# Fitting a nanobody to polyhydroxyalkanoic acid synthase

The nanobody in this tutorial covers a largely hydrophobic surface on polyhydroxyalkanoic acid synthase from Alphaproteobacteria. Helices supply leucines, a tryptophan and lysines, and a short loop and its adjoining strands lie alongside. The structures and the effects of all mutations are computed predictions, not measurements.

The target sequence, possibly a single domain, is: MPKPLTLSIPHSLGRAEAKRRLVDGMGEARARLSTVAASVDDSWTDDRLNFRVVALAQTIAGHIDVLDDSVEMEVQLPWALALLADKIKNKVSRQGTLMLEKK

The starting nanobody is: EVQLVESGGGLVQPGGSLRLSCAASGGSIRDYVTGWFRQAPGKEREFVAAIAAAAGLTAYADSVKGRFTISADNSKNTAYLQMNSLKPEDTAVYYCAKLGPGGSADWGQGTLVTVSS

Backbone model:
């Protein structure tokens, strides 16, 4: 059974400011994903962003929780993408950190 | 359905190089993960390298890191495996695959690589 990919990005912004920066950054991320993905669906429930992306003949689902001192992501990676999991984690971590650091 | 045709295998001396090709038809290599696998006689098929060309991501088995490079040419709809510093233990039939959900894959026919003095 593949384990989900998990990622934690710490911050000292507070929940509201972190969510605002994430919402701003995810707009651009969603636009870029839409150029290569068959579908991109996302929705907020309180401070959790739920997402489902169909790309590379795979379904990628997960969520991002915005907390007072961190942003927590959990992604279910299908088998084919699990082969690339470390590379995916590194790329998402770098982009997430940049989003939270940029005003 | 994607059809995959490997080529470029052959006999090479230890320390030599080969480039394998995986030409795809019936679908774009940007739309899926391409993997290279190999199977030596009497052994199980093992992972070698993978590329998600649209995402710019690659990964390698530990046994080939630093020696093998996977790449893709979207205009030719072809993936490549550059194999340098070949060793006798690299001898195998090499397969490329379109990787699907749930462990499924569309496989090519394979190309034989023999590394021997």
């Amino acid at each position: 059974m593949p384990k989900p990919l998990t990622l934690s990005i710490p911050h000292s912004l507070g929940r509201a400011e972190a969510k605002r920066r994430l919402v701003d950054g995810m707009g651009e991320a969603r636009a870029r994903l839409s150029t290569v993905a068959a579908s991109v669906d996302d929705s907020w429930t309180d401070d959790r962003l739920n997402f489902r992306v169909v790309a590379l003949a795979q379904t990628i689902a997960g969520h991002i929780d915005v907390l007072d001192d961190s942003v927590e992501m959990e992604v279910q990676l299908p088998w084919a993408l699990a082969l690339l999991a470390d590379k995916i984690k590194n790329k998402v971590s770098r982009q997430g950190t940049l989003m939270l650091e940029k005003k | 359905e994607v059809q995959l045709v490997e080529s470029g295998g052959g006999l090479v001396q230890p320390g030599g190089s080969l480039r394998l090709s995986c030409a795809a038809s019936g679908g774009s290599i940007r739309d899926y993960v391409t993997g290279w696998f190999r199977q030596a006689p009497g052994k199980e098929r093992e992972f070698v390298a993978a590329i998600a060309a649209a995402a710019g991501l690659t990964a390698y088995a530990d046994s080939v890191k630093g020696r093998f490079t996977i790449s893709a040419d979207n205009s030719k709809n072809t993936a490549y495996l550059q194999m340098n510093s070949l060793k006798p233990e690299d001898t195998a039939v090499y397969y490329c695959a379109k990787l699907g959900p749930g462990g499924s894959a569309d496989w090519g026919q394979g190309t034989l690589v023999t590394v021997s003095s």

Residues are numbered sequentially along each chain, not by an antibody scheme. At the start, the binder's CDR1 loop meets target Leu56 and Ala57, CDR2 runs past Lys87 and Lys91, and CDR3 reaches Gln58, Trp79 and Ala80. Each design is made from, and compared with, the current lead, initially this nanobody.

## Gly100 to Ser

What happens when CDR3 takes the mutation Gly100 to Ser? Predicted binding is far weaker, so glycine stays. Either residue only grazes target Gln58, Trp79 and Ala80. Binder Pro101 gains contact with target Gln58, while binder Val33 loses target Leu84. The loops may be shifting, but these contacts hardly explain so large a loss.

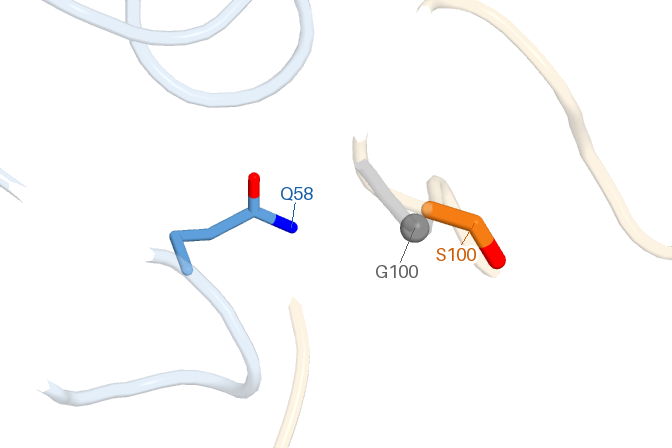
Gly100 to Ser near target Gln58, with the old side chain in gray, the new one in orange and the target in blue. Here and below, any dashes link polar atoms that lie close in one sampled model; some don't hold up in repeat predictions, and the text doesn't count them.

## Gly103 to Ala

Does Gly103 to Ala, further along CDR3, make a difference? Predicted affinity is about the same, and the current lead stands. The added methyl group leaves this position as it was, only skimming target Trp79.

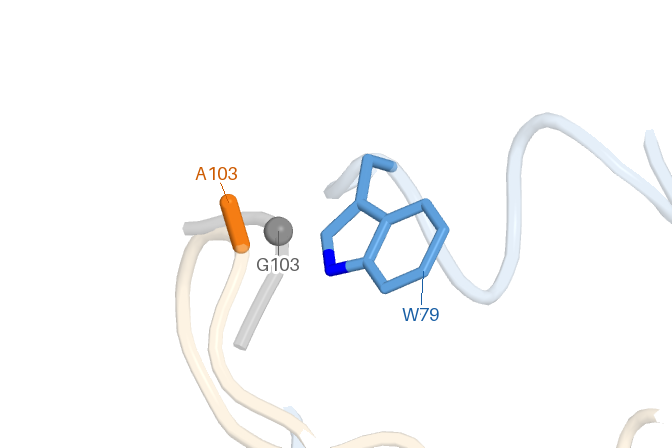
Gly103 to Ala beside target Trp79.

## Ala55 to Phe

How does the binder's CDR2 respond to Ala55 to Phe? This design is predicted to bind better and becomes the current lead. Alanine offers a backbone hydrogen bond to target Lys91. Phenylalanine keeps that bond and lays its ring against target Val36 and Leu56, so the gain probably comes from covering more hydrophobic surface.

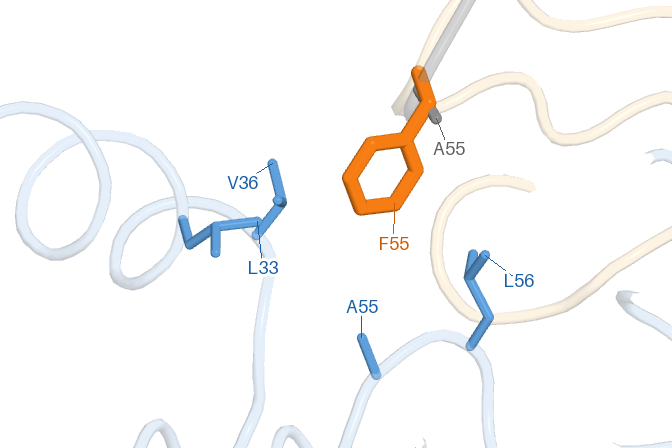
Binder Ala55 to Phe among target Leu33, Val36, Ala55 and Leu56.

## Thr58 to Asp and Gly103 to Tyr

What comes of pairing Thr58 to Asp in CDR2 with Gly103 to Tyr in CDR3? Predicted binding is stronger, and both mutations join Phe55 in the current lead.

Aspartate retains threonine's backbone hydrogen bond to target Lys87, and its negative charge adds a salt bridge to the same lysine. Tyrosine rests against target Trp79, whose broad aromatic ring glycine scarcely reaches. Either contact could help, and this design cannot divide the credit.

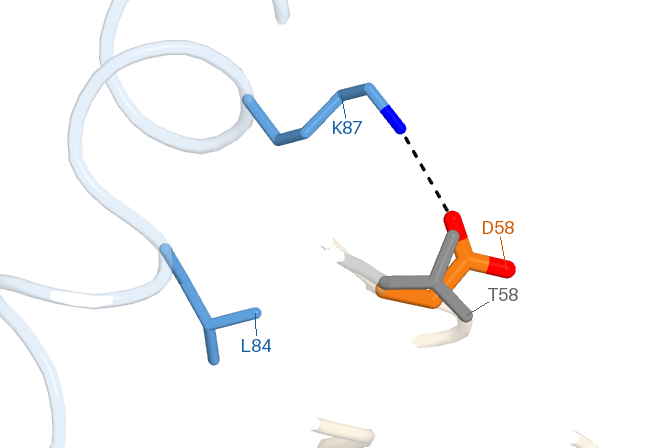
Thr58 to Asp with target Leu84 and Lys87.

## Ala54 to Ser

Does CDR2 notice the hydroxyl added by Ala54 to Ser? The mutation is predicted to be harmless, but brings no gain and is left out. Alanine sits against target Val36, whereas serine only brushes Val36 and Leu56, suggesting that this small contact contributes little.

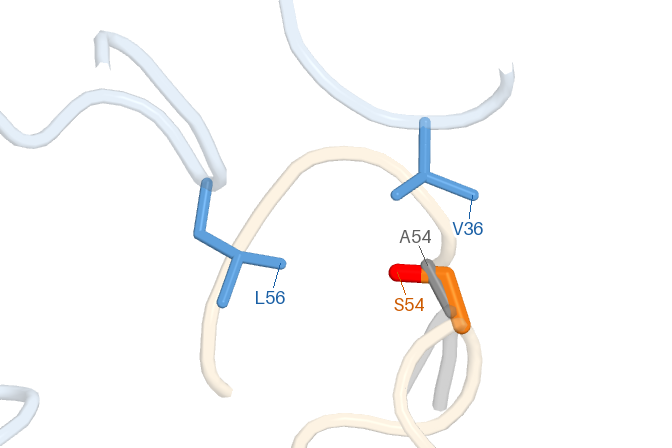
Ala54 to Ser near target Val36 and Leu56.

## Tyr32 to Leu and Leu99 to Val

What if Tyr32 to Leu in CDR1 accompanies Leu99 to Val in CDR3? The result is a far poorer predicted binder, and neither mutation is kept.

Binder position 32 stays at the fringe of target Leu56. Valine preserves leucine's contacts with target Trp79 and Ala80 but lacks its backbone hydrogen bond to Gln58. Two other contacts of the current lead also go: binder Phe37 against target Trp79, and binder Gly100's backbone bond to target Gln58. CDR3 may be seated less well, through either mutation or both.

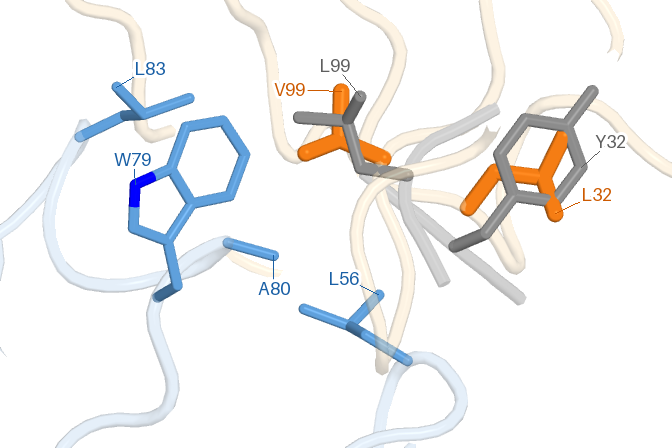
Leu99 to Val and Tyr32 to Leu with target Leu56, Trp79, Ala80 and Leu83.

## Tyr32 to Met and Ala59 to Val

How do Tyr32 to Met in CDR1 and Ala59 to Val in CDR2 fare together? Predicted affinity is much lower, so the current lead is unchanged.

Methionine, like tyrosine, hardly meets target Leu56. Valine adds target Leu83 to alanine's contact with Leu84, and binder Leu57 gains target Ile88. However, binder Phe37 again parts from target Trp79, and binder Gly100 loses its bond to target Gln58. Extra packing in one place may disturb the fit elsewhere, though neither mutation can be singled out.

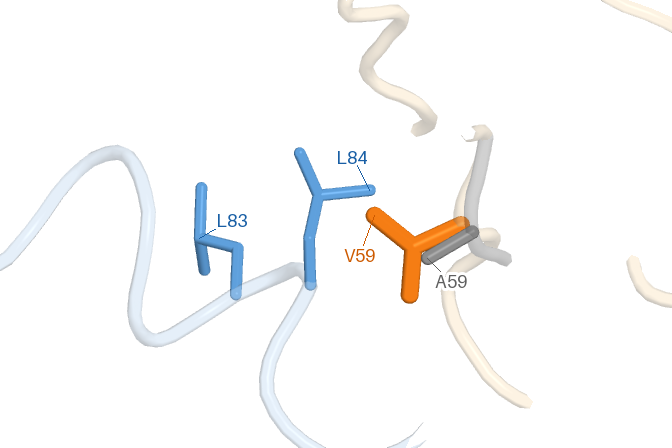
Ala59 to Val beside target Leu83 and Leu84.

## Leu99 to Ile and Pro101 to Tyr

Within CDR3, what follows from Leu99 to Ile with Pro101 to Tyr? The design is predicted to bind far worse and is set aside. Isoleucine still meets target Trp79 and Ala80 but loses the backbone bond to Gln58. Tyrosine, like proline, only grazes target Ala57 and Gln58. Isoleucine branches closer to the backbone than leucine, and removing proline frees the chain, so either could alter the loop's shape.

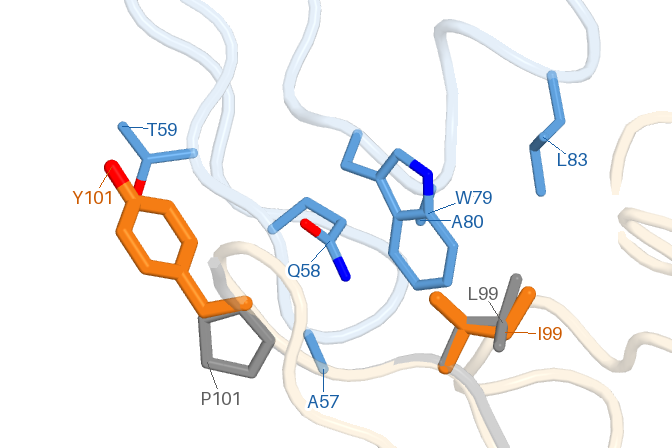
Leu99 to Ile and Pro101 to Tyr with target Ala57, Gln58, Trp79 and Ala80.

## Asp31 to Arg

Does reversing a CDR1 charge with Asp31 to Arg matter? Predicted binding is essentially unchanged, and aspartate stays. In the current lead it has only glancing contact with target Leu56 and Ala57. With arginine, a hydrogen bond links the backbone to that of target Ala57, while binder Phe55 loses contact with target Ala55. Neither charge seems preferred.

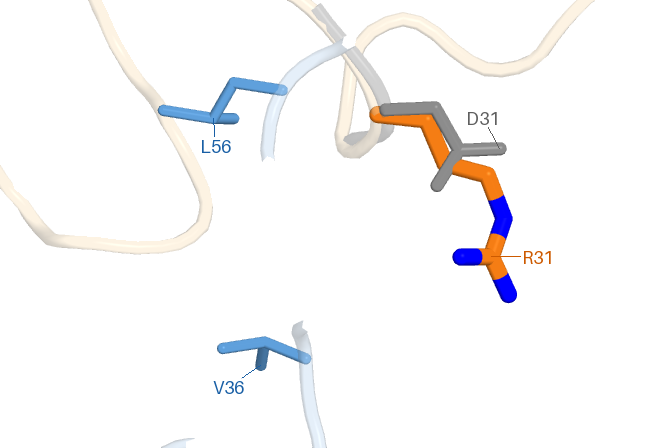
Asp31 to Arg with target Val36 and Leu56.

## Gly100 to Leu

What does the bulk of Gly100 to Leu do in CDR3? It is predicted to be helpful, and Leu100 enters the current lead. The backbone hydrogen bond at this position switches from target Gln58 to target Trp79, and binder Phe55 loses contact with target Ala55. Leucine may favor a different seating of the loop, although the contacts do not explain why serine fares so differently in the starting nanobody.

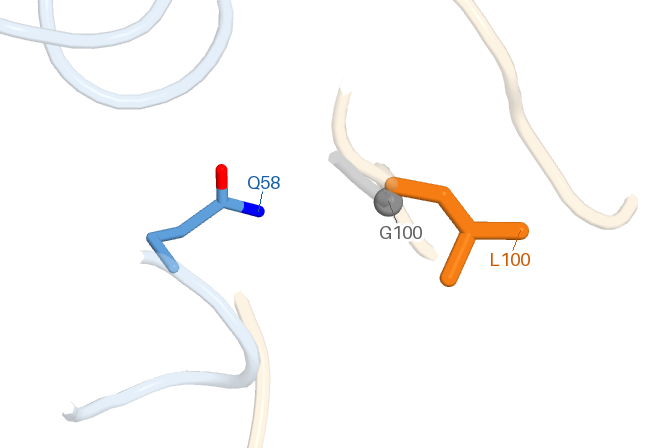
Gly100 to Leu near target Gln58.

## Phe55 to Leu

What is the effect of Phe55 to Leu in CDR2? Predicted affinity holds about level, and phenylalanine remains. Leucine keeps the contact with target Leu56 and the backbone bond to Lys91, but gives up Val36. Meanwhile, binder Leu57 gains target Ile88 and binder Val33 loses target Leu84. A hydrophobic side chain that reaches target Leu56 appears sufficient, aromatic or not.

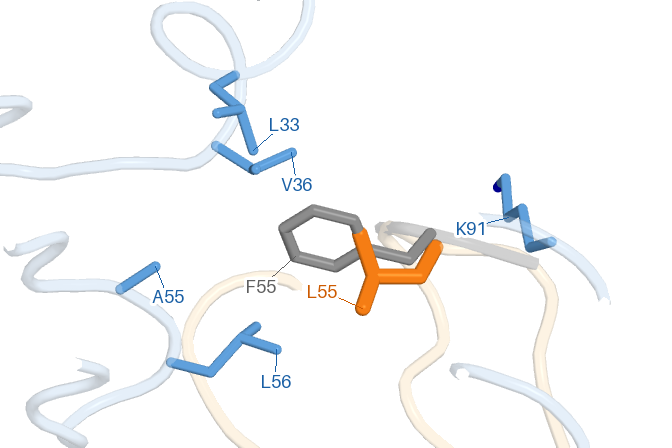
Binder Phe55 to Leu among target Leu33, Val36, Ala55, Leu56 and Lys91.

## Tyr103 to Ile

And how does CDR3 take Tyr103 to Ile? This design is a poorer predicted binder, so tyrosine is retained. Both side chains lie against target Trp79, but with isoleucine, binder Leu100 loses its backbone bond to that residue. A flat ring may suit the tryptophan, and support the neighboring backbone, better than a branched chain does.

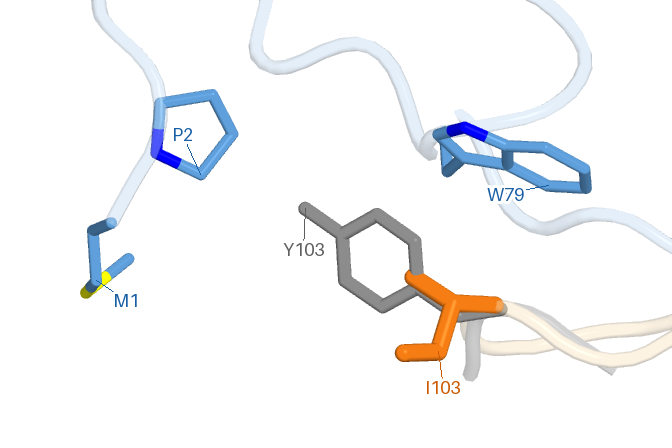
Tyr103 to Ile with target Met1, Pro2 and Trp79.

## Tyr32 to Phe

Does removing a CDR1 hydroxyl through Tyr32 to Phe change anything? The design is predicted to bind about as well as the current lead, which stays in place. Both rings make only marginal contact with target Leu56, and the hydroxyl looks dispensable.

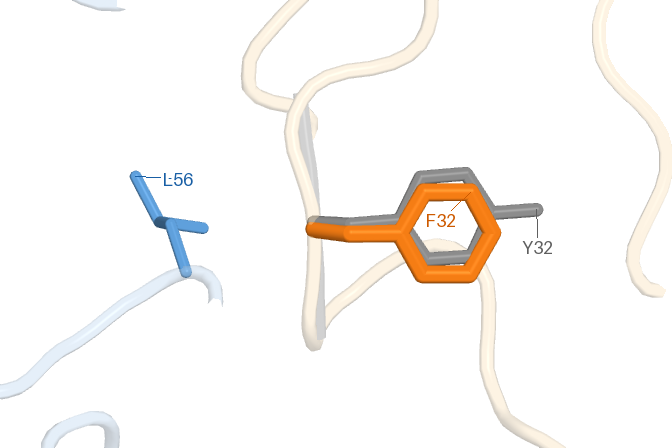
Tyr32 to Phe near target Leu56.

## Tyr32 to Leu

What about Tyr32 to Leu on its own? Predicted binding is weaker, and the mutation is dropped. The position still only skims target Leu56, but other contacts move. Binder Val33 loses target Leu84, binder Leu57 gains target Leu84 and Ile88, and binder Phe55 gains target Ala55. Since phenylalanine is tolerated, an aromatic ring here may support the binder's own loop arrangement.

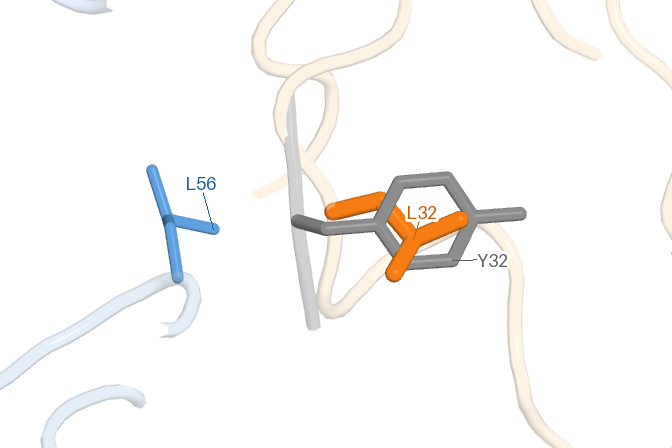
Tyr32 to Leu near target Leu56.

## Leu100 to Val

How does shortening a CDR3 side chain with Leu100 to Val play out? Predicted affinity is lower, so leucine stays. The backbone bond to target Trp79 survives, binder Asp31 gains a backbone bond to target Ala57, and binder Phe55 picks up target Ala55. These contacts do not explain the decline.

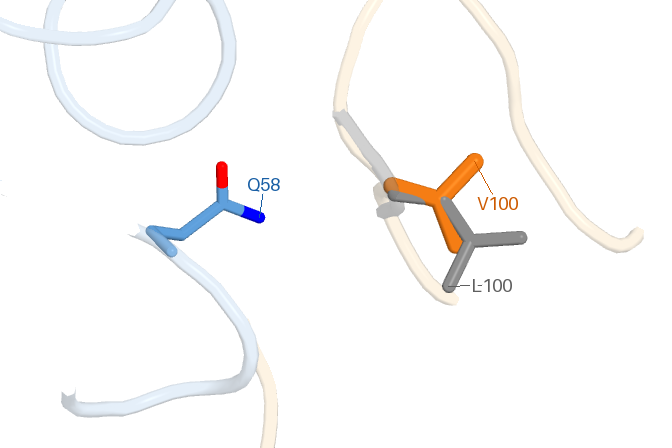
Leu100 to Val near target Gln58.

## Leu57 to Ile

Can the interface tell isomers apart when CDR2 takes Leu57 to Ile? The mutation is predicted to be neutral and is not carried forward. Leucine leans on target Lys87, while isoleucine also reaches Leu84 and Ile88. Touching more residues does not by itself raise predicted affinity.

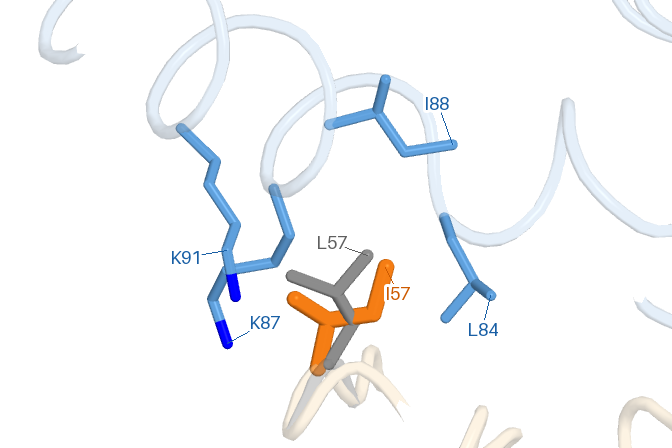
Leu57 to Ile among target Leu84, Lys87, Ile88 and Lys91.

## Leu99 to Val

What does Leu99 to Val do without a partner mutation? It is predicted to be very harmful, and the current lead keeps leucine. Valine retains the contacts with target Trp79 and Ala80 and, this time, the backbone bond to Gln58, but binder Leu100 loses its bond to target Trp79. Loss of the Gln58 bond therefore cannot be the general explanation at this position. Leucine's length and shape probably matter for seating CDR3.

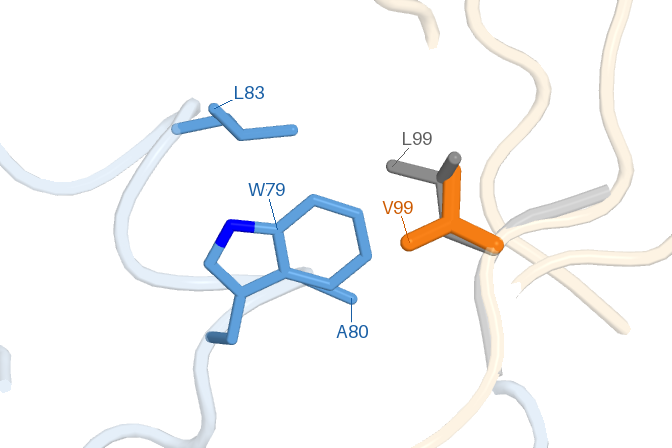
Leu99 to Val with target Trp79, Ala80 and Leu83.

## Asp31 to Ser

What happens when Asp31 to Ser removes a charge from CDR1? Predicted binding stays much the same, and the mutation is not adopted. Both residues lie at the margin of target Leu56 and Ala57, and binder Phe55 gains contact with target Leu33. Together with the arginine design, this suggests a permissive position.

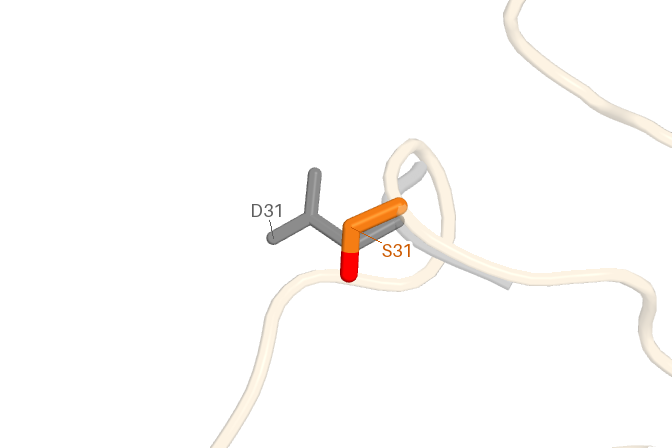
Asp31 to Ser, with no target residue close enough to be drawn.

## Leu99 to Arg

How does CDR3 respond to the long, charged side chain from Leu99 to Arg? The design is predicted to bind much worse and is discarded. Arginine makes no lasting contact with the target, giving up Gln58, Trp79 and Ala80. Target Trp79 also loses its contact with binder Phe37 and its bond to binder Leu100.

Binder Tyr32, Phe55 and Leu100 gain packing against target Ala57, Ala55 and Trp79, respectively, without making up the loss. A bulky charged group probably fits poorly in this hydrophobic spot.

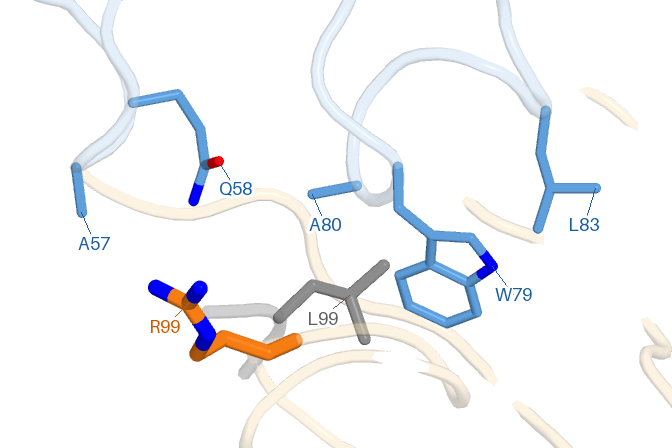
Leu99 to Arg with target Ala57, Gln58, Trp79, Ala80 and Leu83.

## What this target wants from a binder

The best design overall combines Ala55 to Phe, Thr58 to Asp, Gly100 to Leu and Gly103 to Tyr. It is predicted to bind far better than the starting nanobody, and its interface is modelled with confidence.

Its sequence is: EVQLVESGGGLVQPGGSLRLSCAASGGSIRDYVTGWFRQAPGKEREFVAAIAAAFGLDAYADSVKGRFTISADNSKNTAYLQMNSLKPEDTAVYYCAKLLPGYSADWGQGTLVTVSS

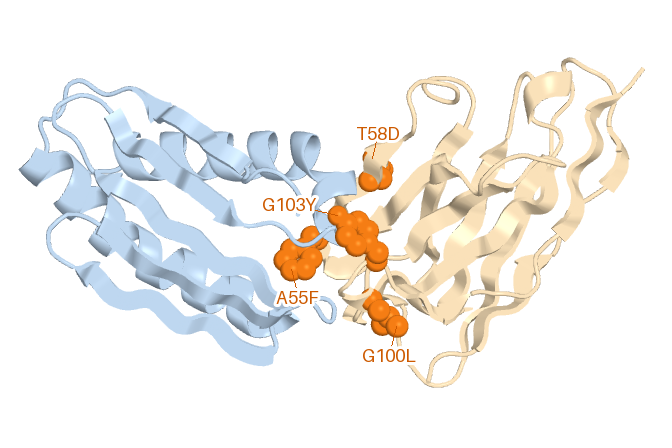
The final complex, with the target in pale blue, the binder in pale orange and the side chains that differ from the start as orange spheres.

The predictions favor a closely fitted hydrophobic cluster around target Trp79. Binder Leu99 lies against Trp79 and Ala80 and bonds through its backbone to target Gln58. Leucine is also favored at binder position 100, whose backbone bonds to the tryptophan, while binder Tyr103 and framework Phe37 set aromatic rings against it.

In CDR2, they favor a sizeable hydrophobic residue at position 55, Phe or Leu, covering target Leu56 with its backbone bonded to Lys91. Binder Asp58 complements target Lys87, though its benefit is seen only together with Tyr103. Binder Val33, Phe47 and Ala59 cover target Leu83 and Leu84 between them. An aromatic residue is preferred at binder position 32, while positions 31, 54 and 57 tolerate the mutations tried.

Above all, the predictions argue against replacing binder Leu99, since every design that does so has far weaker predicted binding. They also disfavor Ser or Val at binder position 100, Ile at 103 and loss of the ring at 32, even where new contacts appear elsewhere.